# Minibinder design against a Crp-like helix-turn-helix protein

The target was a Crp-like helix-turn-helix protein from Dyella sp. AtDHG13.

Target sequence: MQYHLFRLLSKELGTAAQLAADHSADERVAAFLIDLGERYAARGFSGTHFRLSMSRSDIANYLRLAPETVTRALGRLRSQGIIEIDGRAVILRDDVSLRAQAGGRASP

Starting binder sequence: SEEEEELRRRIERQILFLRILFSNFLADVREAIEAGDPELLRAYVEKYRILFEGEFEELERIIEELEEAEAQ

Predicted complex (target, then binder):
């Protein structure tokens, strides 16, 4: 009895936690890109065209996310045309949408 | 405390950006060396000097905030 119920609850909690983690990851990845661009701009460099040579795994470690979660978040931003990635070059194409992703206004 | 936790987050963020800058710096320097282009190398060194100085300035600001909090 107890073991079966525990396994069912654990499965449902795991699914909900993954969906929440993906939403939080999109916010953190978008905020990370914005913050990086703003630091470049503050020093007189482009805030929308900059280099990011760090691997997805290293980015994930810094954001405290799984690497595949970072990859999915970047993929969504690319597929929506919000950013471009070409080798080490990152281009922030749609600032309004990127800030909306990062906004966290609806974030509890 | 909440203030202590916010300062910790700011420091961790500074460490993150320093690691990003260092990674970019190494990649750009390697590119310039492989190209045999000392003007490009000099430009990269100057670019990253400016960027690193900016991050160190933010760290100094955090230190000042800690000192001010302790002076109370």
């Amino acid at each position: 009895m107890q073991y079966h119920l525990f396994r069912l609850l654990s499965k449902e909690l795991g699914t909900a936690a993954q969906l929440a983690a993906d939403h939080s990851a999109d916010e953190r990845v978008a905020a990370f890109l914005i913050d990086l661009g703003e630091r470049y701009a503050a020093r007189g460099f482009s805030g929308t065209h900059f280099r990011l040579s760090m691997s997805r795994s290293d980015i994930a470690n810094y954001l405290r996310l799984a690497p595949e979660t970072v990859t999915r978040a970047l993929g969504r931003l690319r597929s929506q045309g919000i950013i471009e990635i070409d080798g080490r070059a990152v281009i922030l194409r749609d600032d309004v949408s990127l800030r909306a992703q990062a906004g966290g206004r609806a974030s509890p | 405390s909440e203030e202590e936790e916010e300062l910790r987050r700011r420091i961790e963020r500074q460490i993150l950006f320093l690691r990003i800058l260092f990674s970019n710096f190494l990649a750009d320097v390697r590119e310039a060396i492989e190209a045999g282009d000392p003007e490009l190398l000099r430009a990269y060194v100057e670019k990253y000097r400016i960027l690193f100085e900016g991050e160190f300035e933010e760290l100094e600001r955090i230190i000042e905030e800690l000192e001010e909090a302790e002076a109370q």

All structures and binding effects here were predicted from computer-generated models, not measured.

## Step 1: E55→A

For E55→A, the predicted result was a gain in binding over the starting design. E55, on the binder's second helix, had rested against target R39 and formed a salt bridge with it, while alanine made no lasting contact. The contacts did not explain the gain, but the salt bridge was evidently dispensable. This variant became the running best.

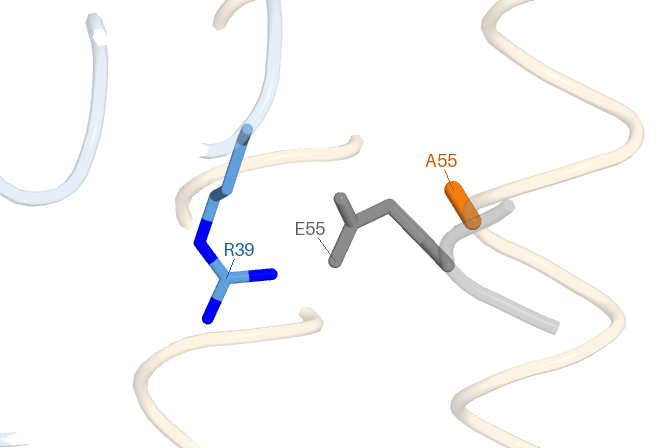
E55→A beside target R39, with the old side chain gray, the new one orange and the target's residues blue. The close-ups each come from a single predicted structure, whose polar contacts are dashed; the text follows the consensus of the predictions, so the two can differ.

## Step 2: L16→R/I20→L/I50→E

With L16→R/I20→L/I50→E, the complex was predicted to form far less readily, and the variant was dropped. On the binder's first helix, L16 had lain against target F32, M54 and Y62, and I20 against target F32, L36, L52 and M54. On the second helix, I50 had met target F45. The variant could not be placed reliably. Bringing charges to these greasy surfaces was a plausible cause, though no mutation was isolated.

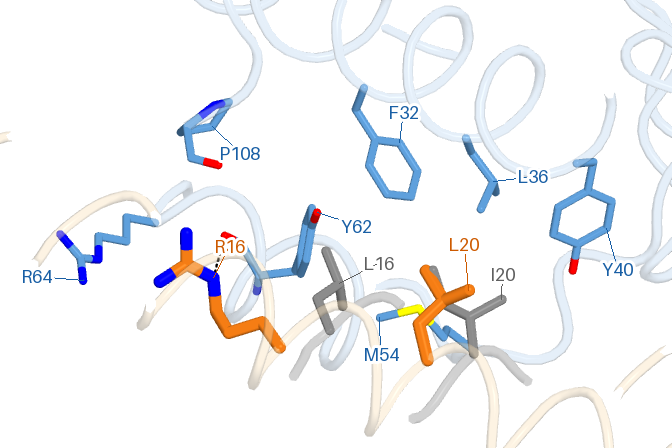
I20→L and L16→R near target F32, L36, M54 and Y62.

## Step 3: L16→E/R19→V/A27→R

The binder carrying L16→E/R19→V/A27→R was expected to bind much less tightly and was set aside. No dependable binding arrangement emerged. Glutamate put a charge where leucine had met a hydrophobic patch, valine could not keep R19's salt bridge to target D58, and arginine replaced an alanine touching the positively charged target R88. Any of these could have contributed.

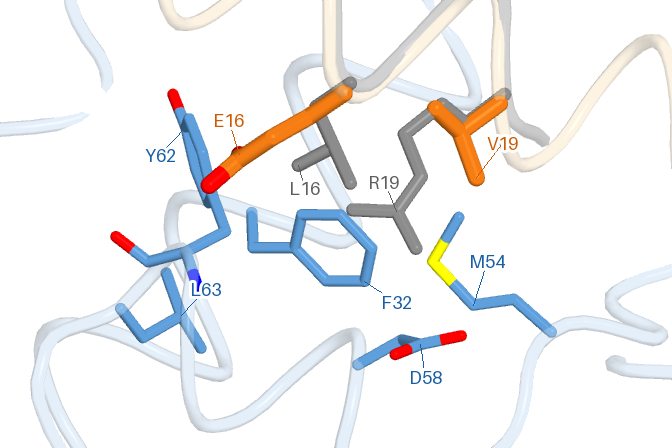
L16→E and R19→V near target F32, M54, D58 and Y62, with the variant laid onto the earlier design's pose.

## Step 4: F17→M/R19→A/A27→W

Once F17→M/R19→A/A27→W was made, the modelled grip was far looser than that of the running best, which was kept. Binder F17 had lain against target L36 and R39, and R19 against target M54 while pairing with D58. The variant's position was uncertain. Losing the aromatic ring, losing the salt bridge and crowding target R88 with tryptophan were all possible causes.

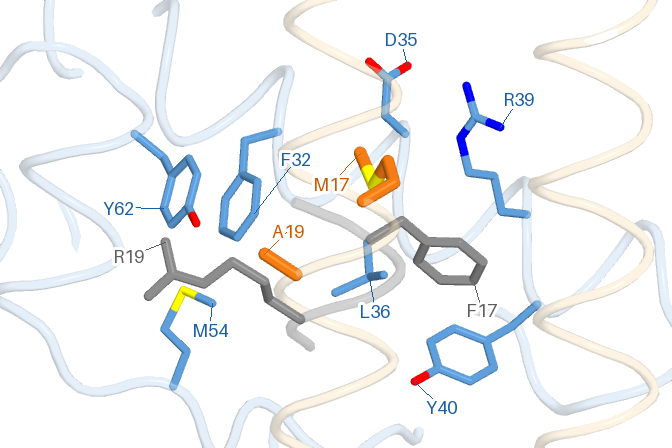
F17→M and R19→A near target L36, R39 and M54.

## Step 5: N24→T/A27→Q/I50→Q

Predicted binding for N24→T/A27→Q/I50→Q showed a large loss, so the running best stood. Binder N24 had hydrogen-bonded to target Y40 and S53 and to the backbone of R51 and S53. Of those bonds, threonine kept only the one to the S53 backbone. Q27 reached target S53, Q50 hydrogen-bonded to target R43, and salt bridges appeared elsewhere, but binder R19 left target M54. The thinner network at position 24 may have outweighed the additions.

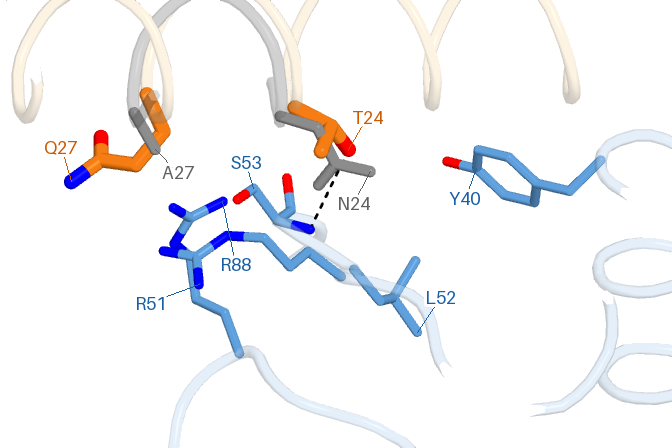
N24→T and A27→Q with target Y40, R51, S53 and R88.

## Step 6: I20→M/I50→V/G54→S

After I20→M/I50→V/G54→S, the complex was predicted to form less readily, and the mutations were not kept. Binder V50 and S54 both touched target R43. However, M20 lacked isoleucine's contact with target F32, and binder L16 lost target F32 and M54. Poorer coverage of this hydrophobic patch was a likely explanation.

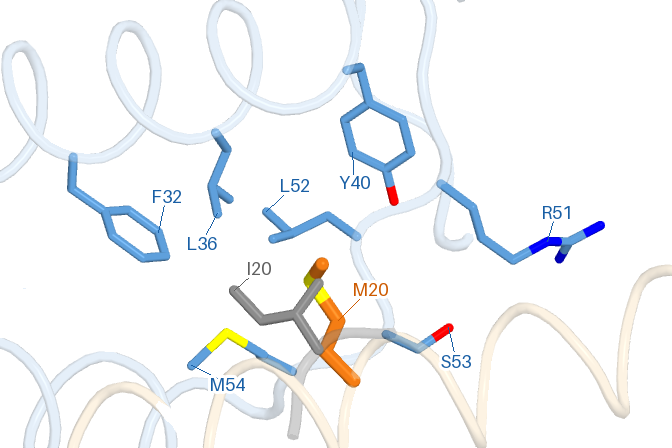
I20→M among target F32, L36, L52 and M54.

## Step 7: L16→R

With L16→R alone, the binder was expected to bind far less tightly, and the mutation was discarded. Leucine had covered target F32, M54 and Y62, whereas the arginine variant had no trustworthy placement. This mutation was therefore enough to disrupt the modelled interface, probably because a charged group is costly to bury against aromatic and methionine side chains.

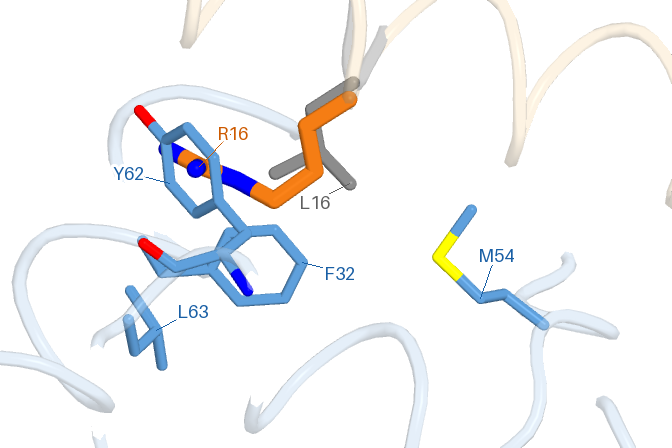
L16→R by target F32, M54 and Y62, with the variant laid onto the earlier design's pose.

## Step 8: K47→M

Once K47→M was made, the binder was predicted to hold the target more loosely, so lysine stayed. K47, on the second helix, had rested on target F45. Methionine instead met target Y40, R51 and S53, and the binder shifted. Binder L16 left target F32 and M54 and touched N61, while binder F17 reached target M54 and Y62. The added hydrophobicity seemed to favor a different, poorer fit.

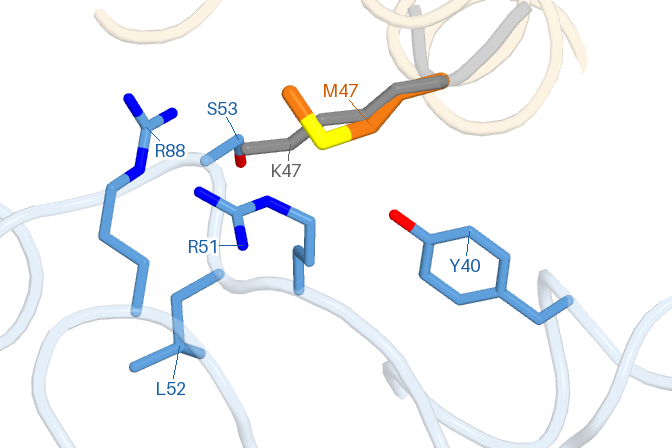
K47→M near target Y40, R51 and S53, with the old binder laid onto the new pose.

## Step 9: E12→R/Q14→P/Y44→N

For E12→R/Q14→P/Y44→N, predicted binding was on a par with the running best, which remained in place. Binder E12 had only grazed target Y62 and R64. Arginine lay against Y62 and P108 and hydrogen-bonded to the Y62 backbone, but sat near the like-charged R64. Proline gave up Q14's hydrogen bond to target R39, and N44 lost tyrosine's faint contact with target R51. Gains and losses may have cancelled.

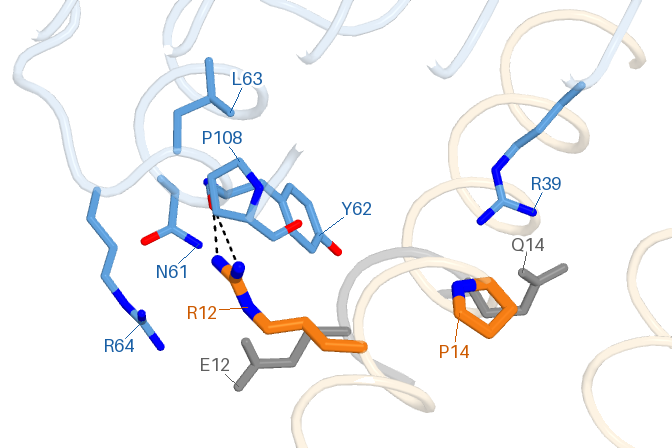
E12→R and Q14→P near target R39, Y62, R64 and P108.

## Step 10: I20→Q/A27→F/K47→R

With I20→Q/A27→F/K47→R, the modelled complex formed less readily, and the variant was not pursued. Binder F27 and R47 kept their predecessors' target partners, R88 and F45. Q20 hydrogen-bonded to target Y40 and the S53 backbone but no longer met F32 or L36. Binder L16 also lost target F32, and N24 lost its bond to the target S53 backbone. The new polar contacts apparently did not replace the hydrophobic ones.

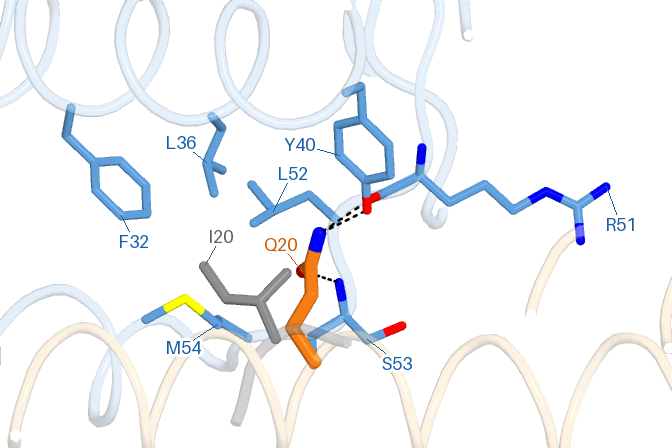
I20→Q with target F32, L36, Y40 and S53.

## Step 11: L16→I/L51→T/E57→A

The L16→I/L51→T/E57→A binder was expected to bind much less tightly and was dropped. On its second helix, L51 had nestled against target Y40, R43 and F45, and E57 had formed a salt bridge with R43. The variant could not be positioned with confidence. A smaller, polar residue at 51, the missing acid at 57 or altered branching at 16 could each have been responsible.

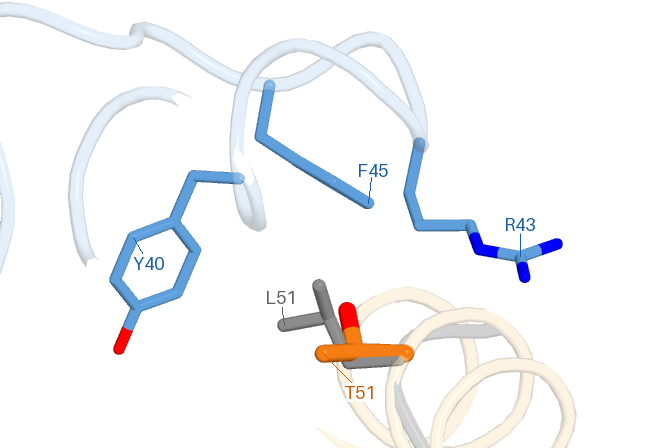
L51→T by target Y40, R43 and F45, with the variant laid onto the earlier design's pose.

## Step 12: L16→F/N24→D/E31→N

Once L16→F/N24→D/E31→N was made, the predicted grip was tighter, and this variant became the running best. Binder F16 kept target F32, M54 and Y62, perhaps covering them better with its ring. D24 kept the hydrogen bonds to target S53, though not those to Y40 and the R51 backbone, and brought a negative charge beside R51. N31 lost glutamate's salt bridge to target R51, while binder F17 gained target Y40. The credit could not be assigned to any one mutation.

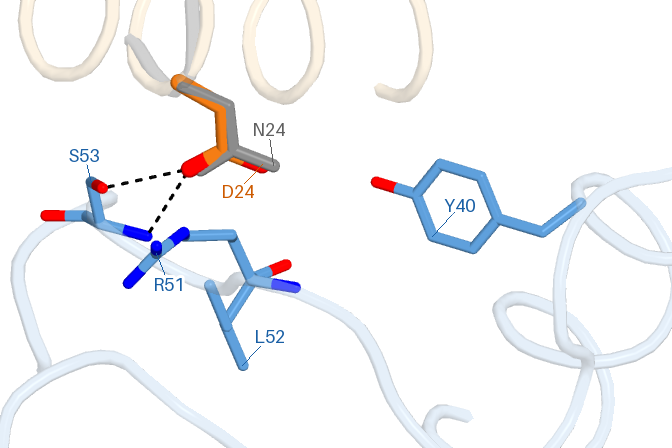
N24→D with target Y40, R51 and S53.

## Step 13: Q14→E/F16→R/S23→R

For Q14→E/F16→R/S23→R, the prediction was a large loss of binding, leaving the running best unchanged. Binder Q14 had hydrogen-bonded to target R39, and S23 had only brushed target S53 and M54. No reliable complex was obtained. As in step 7, arginine at the hydrophobic position 16 was the likeliest cause.

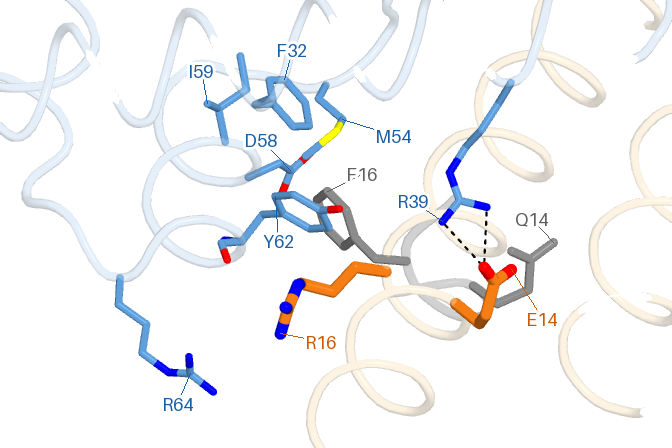
F16→R and Q14→E near target F32, R39, M54 and Y62.

## Step 14: R13→T/I20→M/L51→V

After R13→T/I20→M/L51→V, the complex was predicted to form far less readily, and the variant was set aside. Binder R13 had touched target P108 and lain near the like-charged R39. The variant's placement was uncertain, but reshaping I20 and shortening L51 together may have loosened the hydrophobic contacts of both helices.

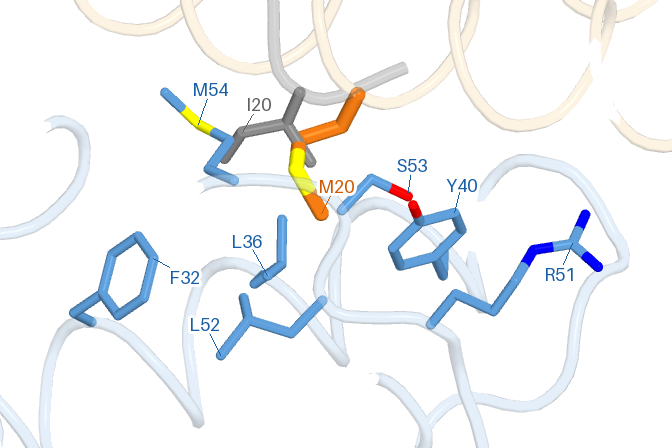
I20→M near target F32, L36, L52 and M54.

## Step 15: E4→A/N31→E/Y44→L

With E4→A/N31→E/Y44→L, the binder was expected to bind more tightly, and all three mutations were carried forward. Restored glutamate at binder position 31 formed salt bridges with target R51 and R88, where asparagine had made no lasting contact. Binder R13 also gained target Y62. Neither A4 nor L44 touched the target consistently, so the salt bridges were the most direct explanation, although they were not tested alone.

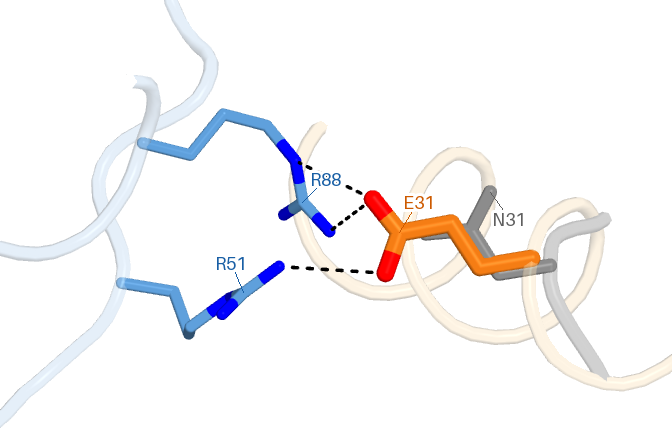
N31→E beside target R51 and R88.

## Step 16: Q14→E/I20→L/D24→G

Once Q14→E/I20→L/D24→G was made, the modelled grip was far looser, so the running best was kept. Binder E14 formed a salt bridge with target R39, and other salt bridges appeared nearby. However, L20 lost target F32 while gaining L52, and glycine gave up D24's hydrogen bonds to target Y40 and S53. Binder A27 and D28 also lost target R88. Glycine may have both removed a polar anchor and destabilized the helix.

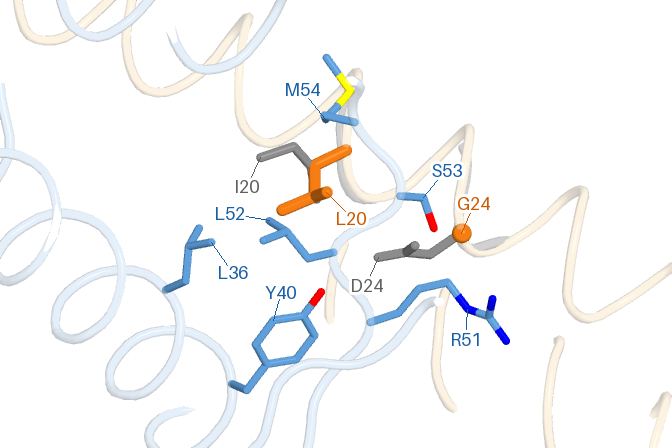
I20→L and D24→G near target L36, Y40, R51 and S53, with the old binder laid onto the new pose.

## Step 17: R13→Q/F16→R/I20→L

Predicted binding for R13→Q/F16→R/I20→L fell far below the running best, and the variant was discarded. Binder R13 had touched target Y62 and P108, while F16 and I20 had shared target F32 and M54. No dependable arrangement was found, consistent with the earlier arginines at position 16.

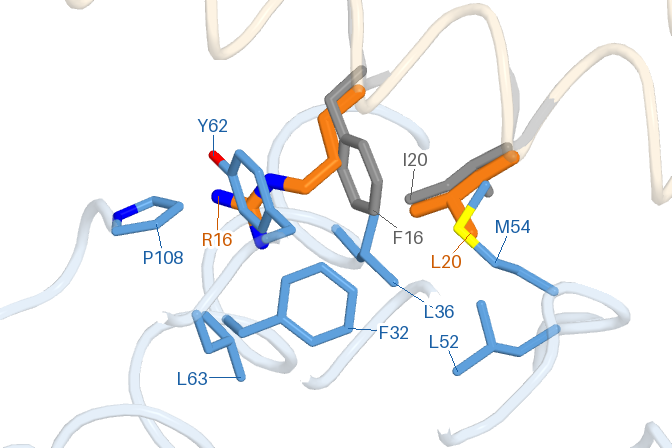
I20→L and F16→R near target F32, L36, M54 and Y62, with the variant laid onto the earlier design's pose.

## Step 18: F16→R/I20→L/I50→E

With F16→R/I20→L/I50→E, the complex was predicted to form much less readily, and the running best stood. These were the same replacements as in step 2, and again the binder could not be placed reliably. The intervening improvements apparently could not offset disturbing the contacts around target F32, M54 and F45.

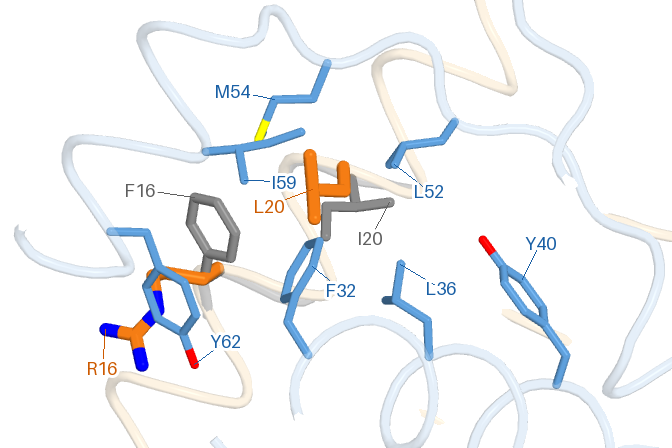
I20→L and F16→R near target F32, L36, M54 and Y62, with the variant laid onto the earlier design's pose.

## Step 19: R13→Q

With R13→Q, the binder was expected to bind about as tightly, and arginine was retained. Glutamine traded arginine's contacts with target Y62 and P108 for hydrogen bonds to the backbone of target S107 and P108. This suggested that the mutation had played little part in the loss at step 17.

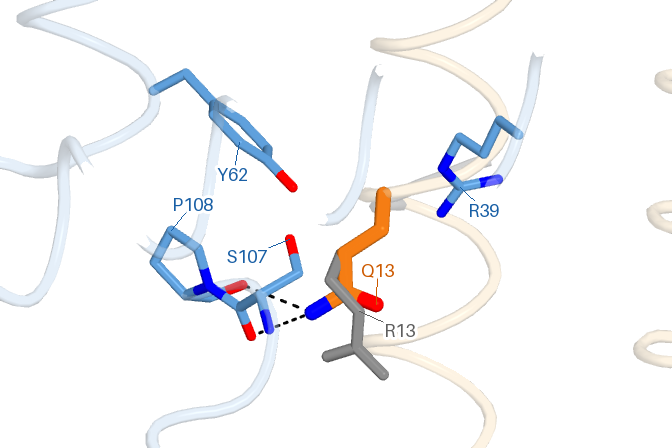
R13→Q near target Y62, S107 and P108.

## The final design and what the predictions favored

The best design came from step 15 and differed from the start by E4→A/L16→F/N24→D/Y44→L/E55→A. It was predicted to bind far better than the start, with a confidently modelled interface.

Final binder sequence: SEEAEELRRRIERQIFFLRILFSDFLADVREAIEAGDPELLRALVEKYRILFEGAFEELERIIEELEEAEAQ

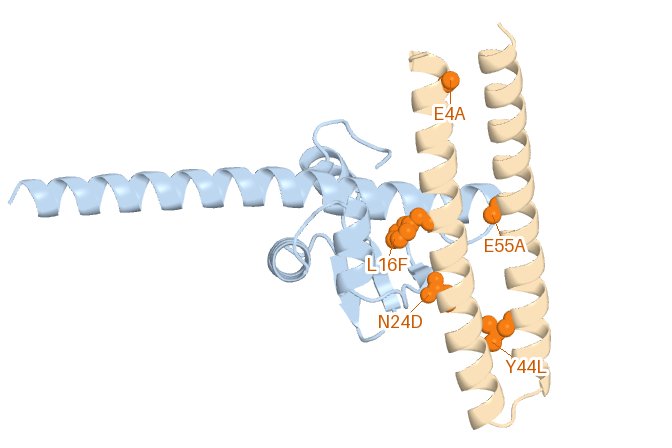
The final complex, with the target pale blue, the binder pale orange and side chains that differ from the start shown as orange spheres.

The predictions favored a hydrophobic center on the binder's first helix. Phenylalanine or leucine at 16 covered target F32, M54 and Y62, isoleucine at 20 met target F32, L36 and M54, and F17 and L21 lay against target Y40. On the second helix, K47, I50 and L51 surrounded target F45.

Around that center, the favored designs had aspartate or asparagine at 24 to hydrogen-bond with target Y40 and S53, and acids at 28 and 31 facing target R51 and R88. They also kept binder R19 paired with target D58 and binder E57 with target R43. Position 13 accepted glutamine, and position 55 did better as alanine than as glutamate.

The clearest things to avoid were arginine at 16 and methionine at 47, each unfavorable on its own. Every variant that replaced I20, shrank L51 or put threonine or glycine at 24 also fared worse, though always alongside other mutations. Extra polar contacts did not rescue predicted binding when the hydrophobic center or the network at 24 was disturbed.